Engineer: The target is Cupin: MAPRSESITGKSFDSPDETRRPFEKGRIDVITVGGLTFYRETLEPGWRWSEHVKPVVGGESCQRFHVKIFLAGRQRIRMDDGTEMEFGPGDVAIMHPGHDAWVVGEEPNVLIELADAVKQQG

The starting binder is a nanobody, numbered sequentially along its chain: EVQLVESGGGLVKPGGSLRLSCAASGFTLDGKDMAWFRQAPGKEREFVSAIYDDDRTEYADSVKGRFTISRDNAKNSLYLQMNSLRAEDTAVYYCAADKHRGSGDYYDYWGQGTLVTVSS

Backbone model:
Amino acid sequence: MAPRSESITGKSFDSPDETRRPFEKGRIDVITVGGLTFYRETLEPGWRWSEHVKPVVGGESCQRFHVKIFLAGRQRIRMDDGTEMEFGPGDVAIMHPGHDAWVVGEEPNVLIELADAVKQQG
Amino acid sequence: EVQLVESGGGLVKPGGSLRLSCAASGFTLDGKDMAWFRQAPGKEREFVSAIYDDDRTEYADSVKGRFTISRDNAKNSLYLQMNSLRAEDTAVYYCAADKHRGSGDYYDYWGQGTLVTVSS
Repeated sequence: MAPRSESITGKSFDSPDETRRPFEKGRIDVITVGGLTFYRETLEPGWRWSEHVKPVVGGESCQRFHVKIFLAGRQRIRMDDGTEMEFGPGDVAIMHPGHDAWVVGEEPNVLIELADAVKQQG
Repeated sequence: EVQLVESGGGLVKPGGSLRLSCAASGFTLDGKDMAWFRQAPGKEREFVSAIYDDDRTEYADSVKGRFTISRDNAKNSLYLQMNSLRAEDTAVYYCAADKHRGSGDYYDYWGQGTLVTVSS
């Protein structure tokens, strides 16, 4: 084991390592700190995965596993089986593959996603 | 530095087969979301196939049953086996990858592309 060079480290999403705009109505701020990568997503009113992300990443629905921590605004998620849930500030969502999602209301939706989130093993 | 380098494109007659490769360097592709896209002249880039962090696969309707995506973690490479090729499969094919497992709704890295021409 290499010796540690730091006892505490941190970064702010307000001074991100990178800001990306990979799809319309969305901004992603990226930080890597302590070897861990975090995303803060800011999604404008009117954003919907099937309209704004699908053209970039493909597929009939999002097939990615997500752990989302909501900070502002609201997002509604519809699973391929028709189940829907809505989340707002303070909520945590675990989203299994096969879904669409959209911003609800007129406020921007802000959320954190953890890179390398490990799915619960069954 | 992350690099994705596609190879295996070429000229092939309708009904033929090609195998595309995408060699990754600068990260380990095991457990990452990866995909193939294509762009025909004058058209928007379109989704072809994906392999997700848990090895589930997805295909565009236009290629289902004809194309197979796979990866070889030991060679750090992604593959697209293309069978029963048609003229409408003519395009530049791009490899794409998400460097961070379980990351958002986008791909971080893209290759330069390899040209596939299907013509009699």

All structures and outcomes here come from computational prediction, not from measurement.

Does swapping binder aspartate 105 to glutamate, in CDR3, strengthen binding?

Analyst: No, predicted binding stays about the same. Asp105 rests against target Val53, near the like-charged Glu113. The longer glutamate reaches target Phe23 and His66 and forms a salt bridge with Lys68, but lies close to both Glu41 and Glu113. Attraction and repulsion may offset each other. Aspartate stays.

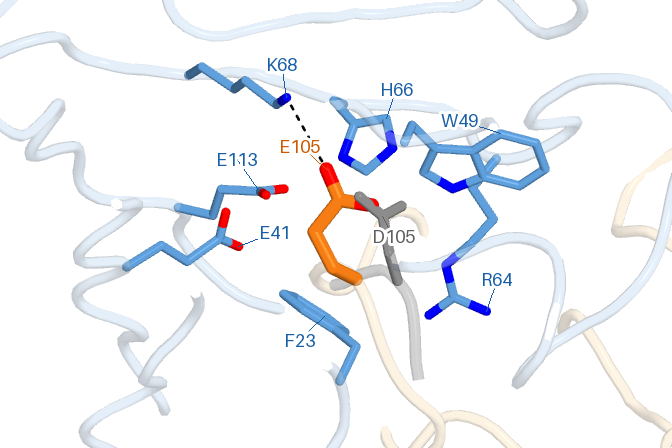
Binder aspartate 105 (gray) to glutamate (orange), with target residues in blue, including Phe23, Glu41, Lys68 and Glu113. These views use one predicted model apiece and draw its polar contacts as dashes; the description keeps to bonds found in a majority of the models.

Engineer: Is histidine 100 to glutamate, also in CDR3, tolerated without loss of affinity?

Analyst: Yes, with modelled affinity essentially unchanged. His100 lies against target Thr37 and Ala115. Glutamate gives that up for a hydrogen bond to target Tyr39, apparently an even trade, and is not carried forward.

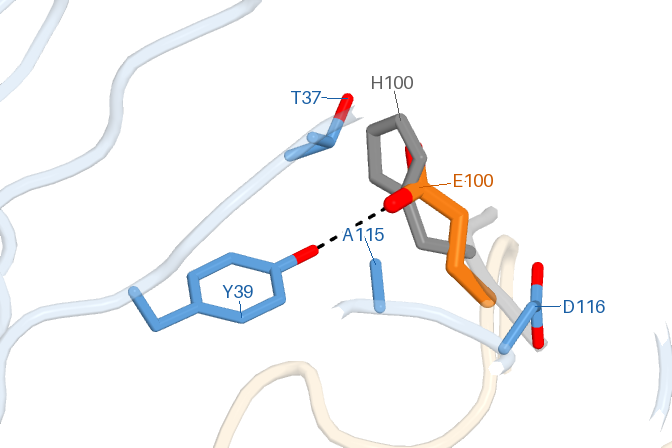
Binder histidine 100 to glutamate, with target Thr37, Tyr39, Ala115 and Asp116.

Engineer: How would you classify arginine 56 to isoleucine, in CDR2: affinity-enhancing, affinity-reducing or neutral?

Analyst: Affinity-reducing, by prediction. Arg56 hydrogen-bonds to the side chain and backbone of target Gln63 and touches Pro97. An isoleucine side chain cannot make those bonds, a plausible cause, though the variant has no reliable pose to inspect.

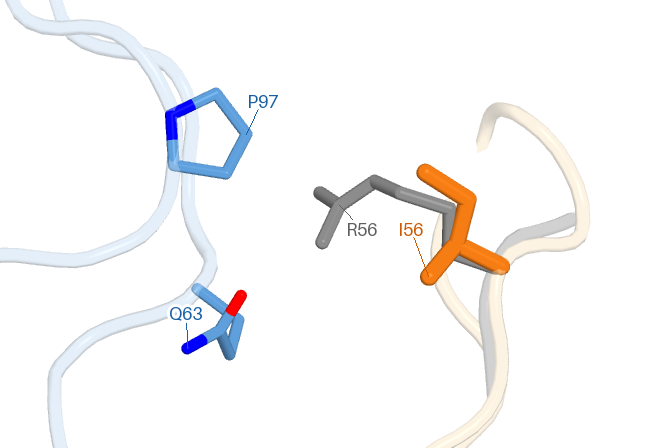
Binder arginine 56 to isoleucine, laid onto the earlier pose, with target Gln63 and Pro97.

Engineer: Is binding preserved with tyrosine 106 to aspartate, in CDR3?

Analyst: No, it is predicted to fall. The Tyr106 ring sits against target Arg20, Pro22 and Ile28, and the residue hydrogen-bonds to Arg20 and, through its backbone, Arg64. The variant's placement is uncertain, but a short, charged side chain probably cannot cover that surface.

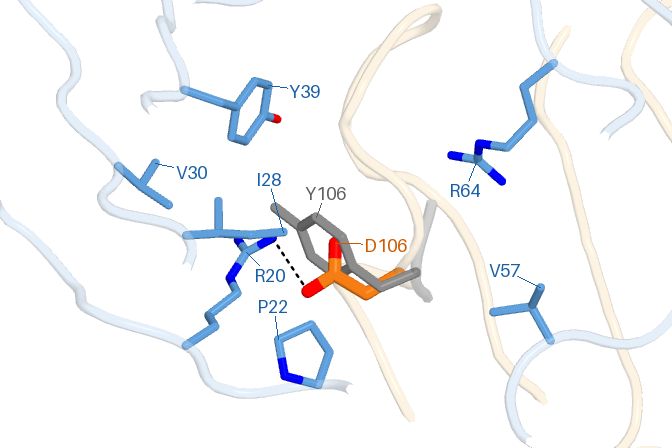
Binder tyrosine 106 to aspartate, with target Arg20, Pro22, Ile28 and Arg64.

Engineer: Does arginine 56 to serine strengthen binding?

Analyst: No, computed binding gets weaker. No dependable pose emerges, so I can only infer that serine, although polar, is too short to replace arginine against target Gln63 and Pro97.

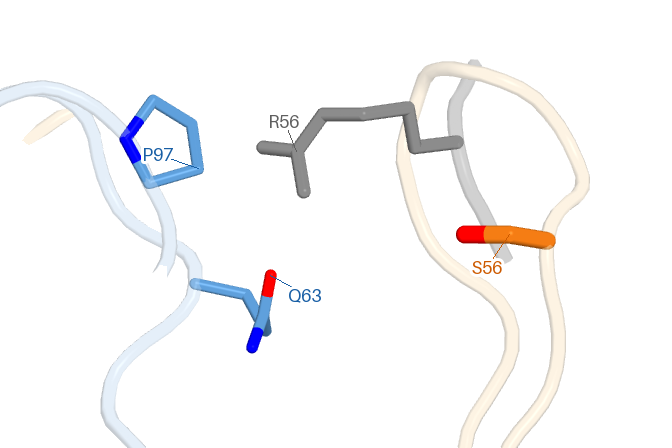
Binder arginine 56 to serine, with target Gln63 and Pro97.

Engineer: Is arginine 101 to tyrosine, in CDR3, tolerated?

Analyst: Yes, expected affinity holds about level. Arg101 touches target Asp116 and hydrogen-bonds to it through its own backbone, while tyrosine lies along target Ala117, Val118 and Lys119. Neighbouring binder residues gain backbone bonds to target Phe65 and Glu113, but binder Arg56 loses part of its hold. The changes seem to cancel, and the start remains the best design so far.

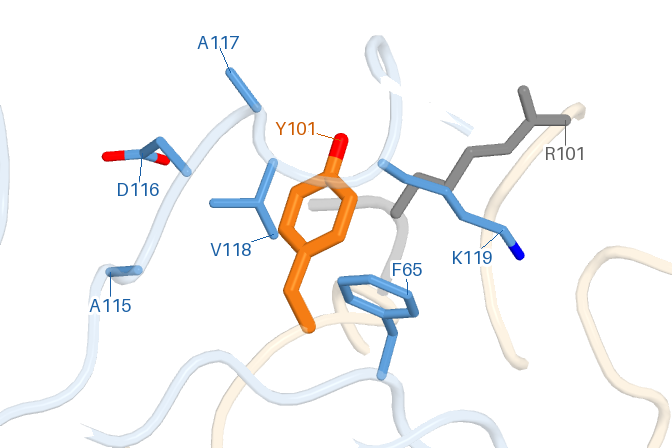
Binder arginine 101 to tyrosine, the old binder laid onto the new pose, with target Asp116, Ala117, Val118 and Lys119.

Engineer: How does tyrosine 106 to phenylalanine classify?

Analyst: As affinity-enhancing in the prediction. The hydrogen bond to target Arg20 goes, but the ring keeps its contacts with Arg20, Pro22 and Ile28 and adds Tyr39. This largely nonpolar patch appears to prefer a ring without a hydroxyl. The swap is carried forward.

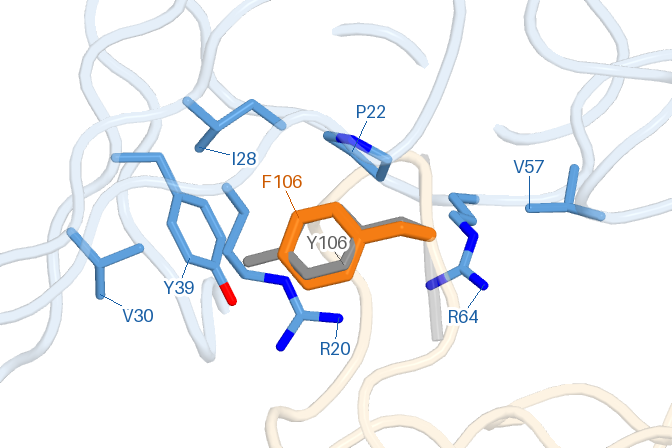
Binder tyrosine 106 to phenylalanine, with target Arg20, Pro22, Ile28 and Tyr39.

Engineer: On that design, is binding preserved with glycine 104 to serine, in CDR3?

Analyst: Yes, modelled binding is essentially preserved. Serine keeps the backbone hydrogen bond to target Arg64 and adds contact with Tyr39, to no evident benefit. Glycine stays.

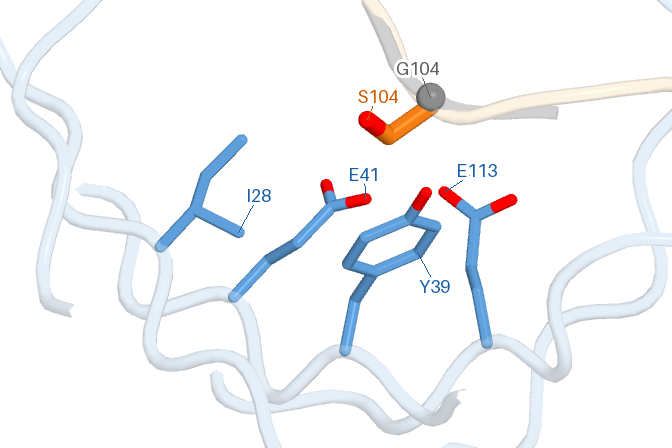
Binder glycine 104 to serine, with target Ile28, Tyr39, Glu41 and Glu113.

Engineer: Does aspartate 105 to leucine strengthen binding?

Analyst: No, the prediction hardly moves. Aspartate here touches target Phe23 and Val53, near the acidic Glu41 and Glu113. Leucine removes the like charge and settles against target Phe23, Ile28, Tyr39 and Glu41, but binder Gly104 loses its backbone bond to target Arg64. That may cancel the benefit, and leucine is not kept.

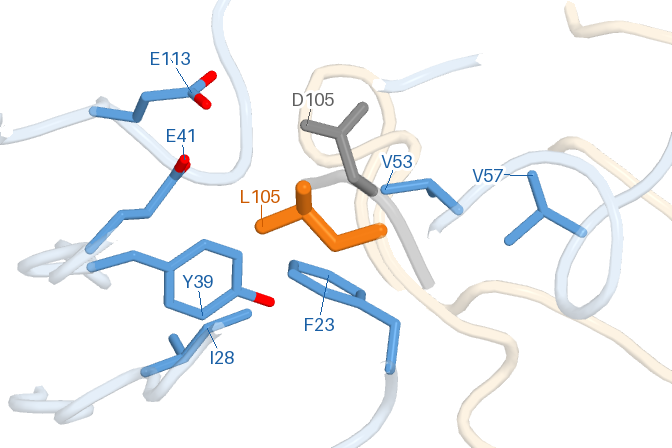
Binder aspartate 105 to leucine, with target Phe23, Ile28, Tyr39 and Glu41.

Engineer: Is phenylalanine 106 to alanine tolerated?

Analyst: No, predicted affinity drops. Alanine still touches target Pro22 but loses Arg20, Ile28, Tyr39 and the backbone bond to Arg64. As with aspartate, a small side chain seems unable to span this patch.

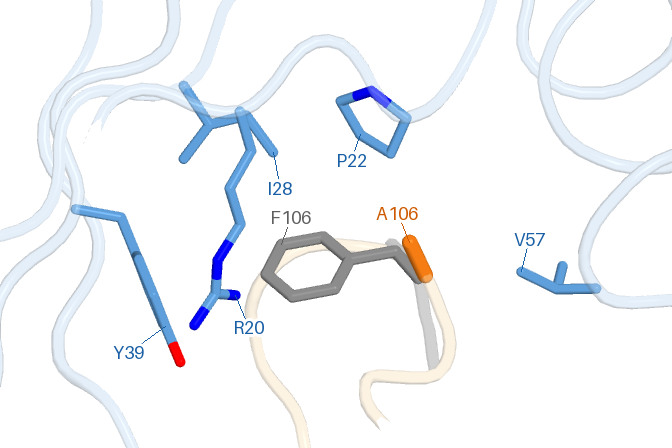
Binder phenylalanine 106 to alanine, with target Arg20, Pro22, Ile28 and Tyr39.

Engineer: How would you classify serine 103 to glycine, in CDR3?

Analyst: Affinity-enhancing, as computed. Serine's contacts with target Ala115 and Asp116 go, while the backbone bond to Arg64 remains. Gly103 now bonds backbone to backbone with target Phe65, and the backbone of binder Gly104 bonds to target Glu113. Dropping the side chain probably lets the loop sit closer. Gly103 joins Phe106 in the best design so far.

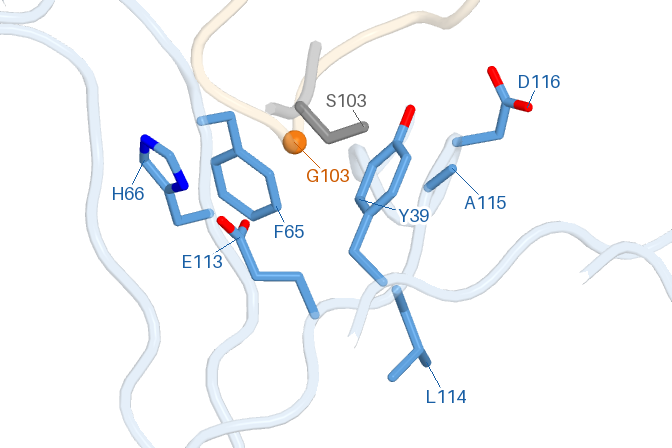
Binder serine 103 to glycine, with target Phe65, Glu113, Ala115 and Asp116.

Engineer: Is binding preserved with glycine 104 to aspartate?

Analyst: No, predicted binding is greatly reduced. Aspartate gains salt bridges to target Arg20 and Arg64 and a hydrogen bond to Tyr39, none of which explains a loss. However, its backbone no longer bonds to target Glu113, and binder Gly103 loses its bond to target Arg64. Since serine was tolerated at an earlier step, the trouble may be the charge or the newly seated loop.

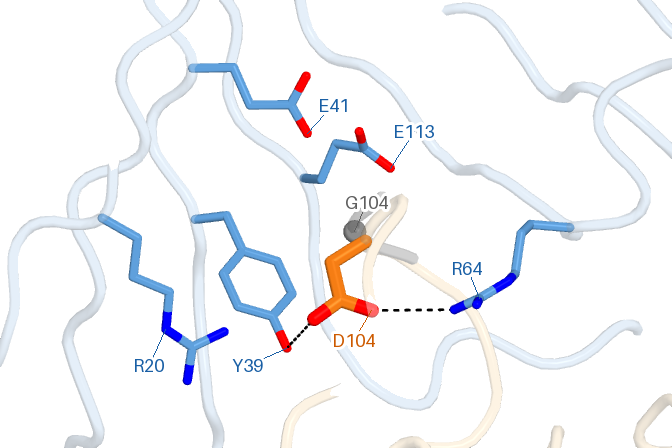
Binder glycine 104 to aspartate, with target Arg20, Tyr39, Arg64 and Glu113.

Engineer: Does histidine 100 to tyrosine strengthen binding?

Analyst: No, modelled binding gets far weaker. In this design His100 touches target Thr37, Ala115 and Asp116 and hydrogen-bonds to Asp116. Tyrosine keeps those neighbours but bonds to Thr37 instead. Losing the Asp116 bond may matter, though the contacts hardly explain so large a drop.

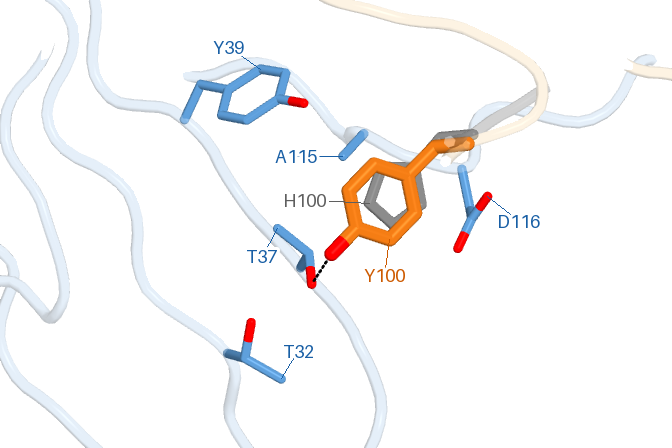
Binder histidine 100 to tyrosine, with target Thr37, Ala115 and Asp116.

Engineer: Is histidine 100 to glutamate tolerated on this background?

Analyst: No, computed affinity falls sharply. Glutamate also trades the bond to target Asp116 for one to Thr37, and puts a negative charge beside Asp116. The same swap was neutral before histidine had that bond, which suggests that a position's tolerance depends on the rest of the loop.

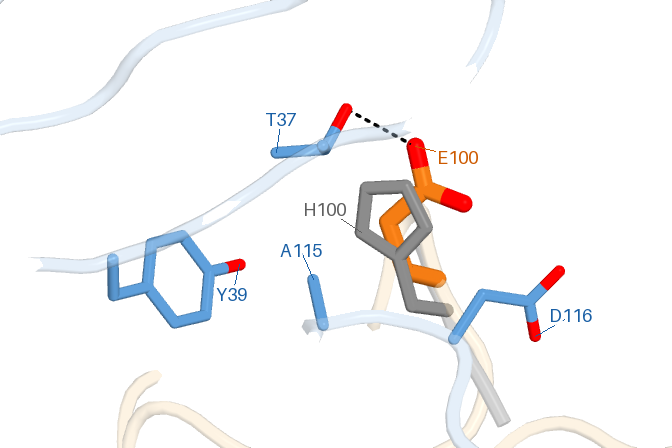
Binder histidine 100 to glutamate, with target Thr37, Tyr39, Ala115 and Asp116.

Engineer: And how does arginine 56 to isoleucine classify now?

Analyst: Again affinity-reducing in the prediction. Arginine hydrogen-bonds to target Gln63, whereas isoleucine makes no lasting contact with the target. That fits a need for both reach and polarity.

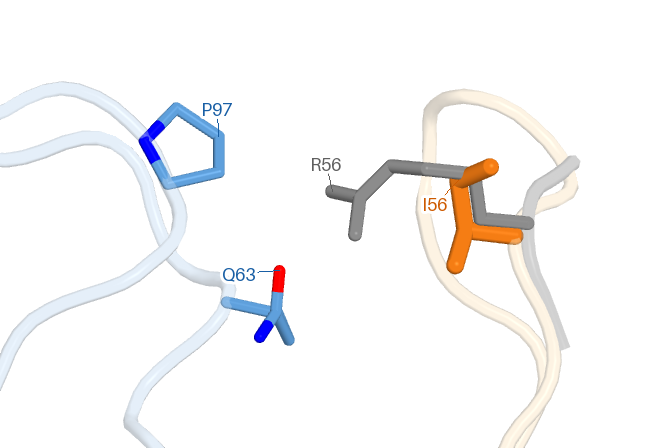
Binder arginine 56 to isoleucine, with target Gln63 and Pro97.

Engineer: Is binding preserved with tyrosine 107 to glutamate, in CDR3?

Analyst: No, it is expected to be far weaker. Tyr107 leans on target Val57. The variant cannot be placed with confidence, but a carboxylate is probably a poor partner for that nonpolar side chain.

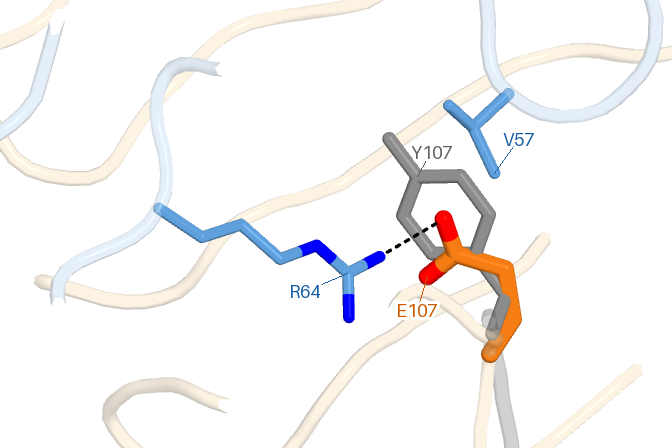
Binder tyrosine 107 to glutamate, with target Val57 and Arg64.

Engineer: Does aspartate 53 to tyrosine, in CDR2, strengthen binding?

Analyst: Yes, predicted binding strengthens. Aspartate has no consistent partner, while tyrosine lies against target Phe65, Pro97 and Val118, probably covering an underused hydrophobic patch. Binder Arg56 also regains contact with target Pro97 and the Gln63 backbone. The swap is kept.

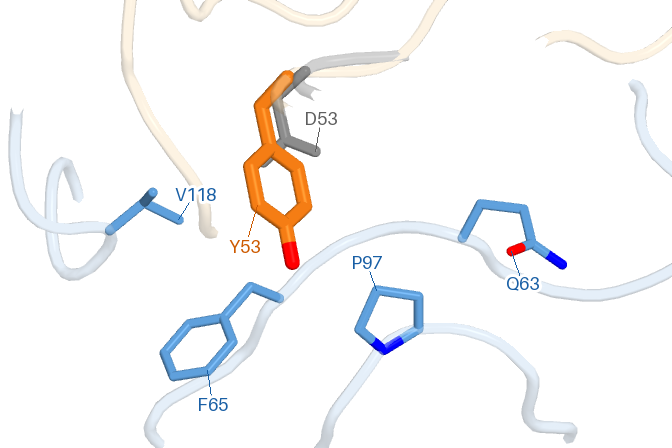
Binder aspartate 53 to tyrosine, with target Gln63, Phe65, Pro97 and Val118.

Engineer: Which design comes out best overall?

Analyst: The one combining tyrosine 106 to phenylalanine, serine 103 to glycine and aspartate 53 to tyrosine. It is predicted to bind far better than the start, with a confidently modelled interface.

Its sequence is: EVQLVESGGGLVKPGGSLRLSCAASGFTLDGKDMAWFRQAPGKEREFVSAIYYDDRTEYADSVKGRFTISRDNAKNSLYLQMNSLRAEDTAVYYCAADKHRGGGDFYDYWGQGTLVTVSS

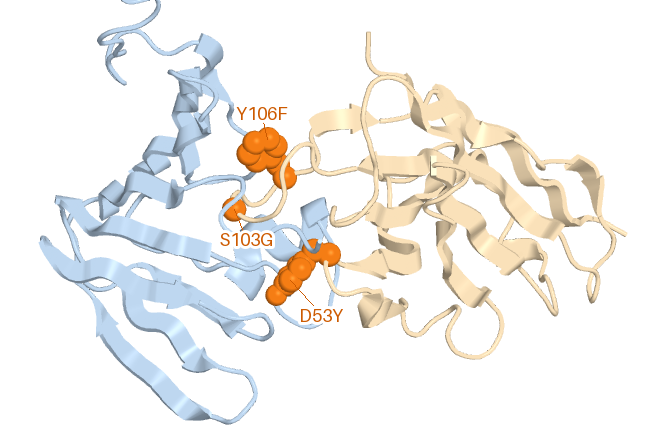
The final complex, target pale blue and binder pale orange, with side chains that differ from the start as orange spheres.

Engineer: What does this target want from a binder?

Analyst: The predictions favor aromatic rings on its nonpolar patches: binder Phe106 on target Pro22, Ile28 and Tyr39, binder Tyr53 on target Phe65, Pro97 and Val118, and binder Tyr107 on target Val57. They favor glycines at binder 103 and 104, whose backbones bond to target Arg64, Phe65 and Glu113. They also favor specific polar partners, binder His100 for target Asp116 and binder Arg56 for target Gln63.

Binder Phe37 and Phe47 cover the target stretch from Val56 to Gly59, and binder Asp98 pairs with target Arg64, though no swap tests them. Binder positions 101 and 105 accept the changes tried without gain.

The predictions argue against small residues at binder 106, short or nonpolar ones at 56, acidic ones at 104, 106 or 107, and replacing His100 once it bonds to target Asp116.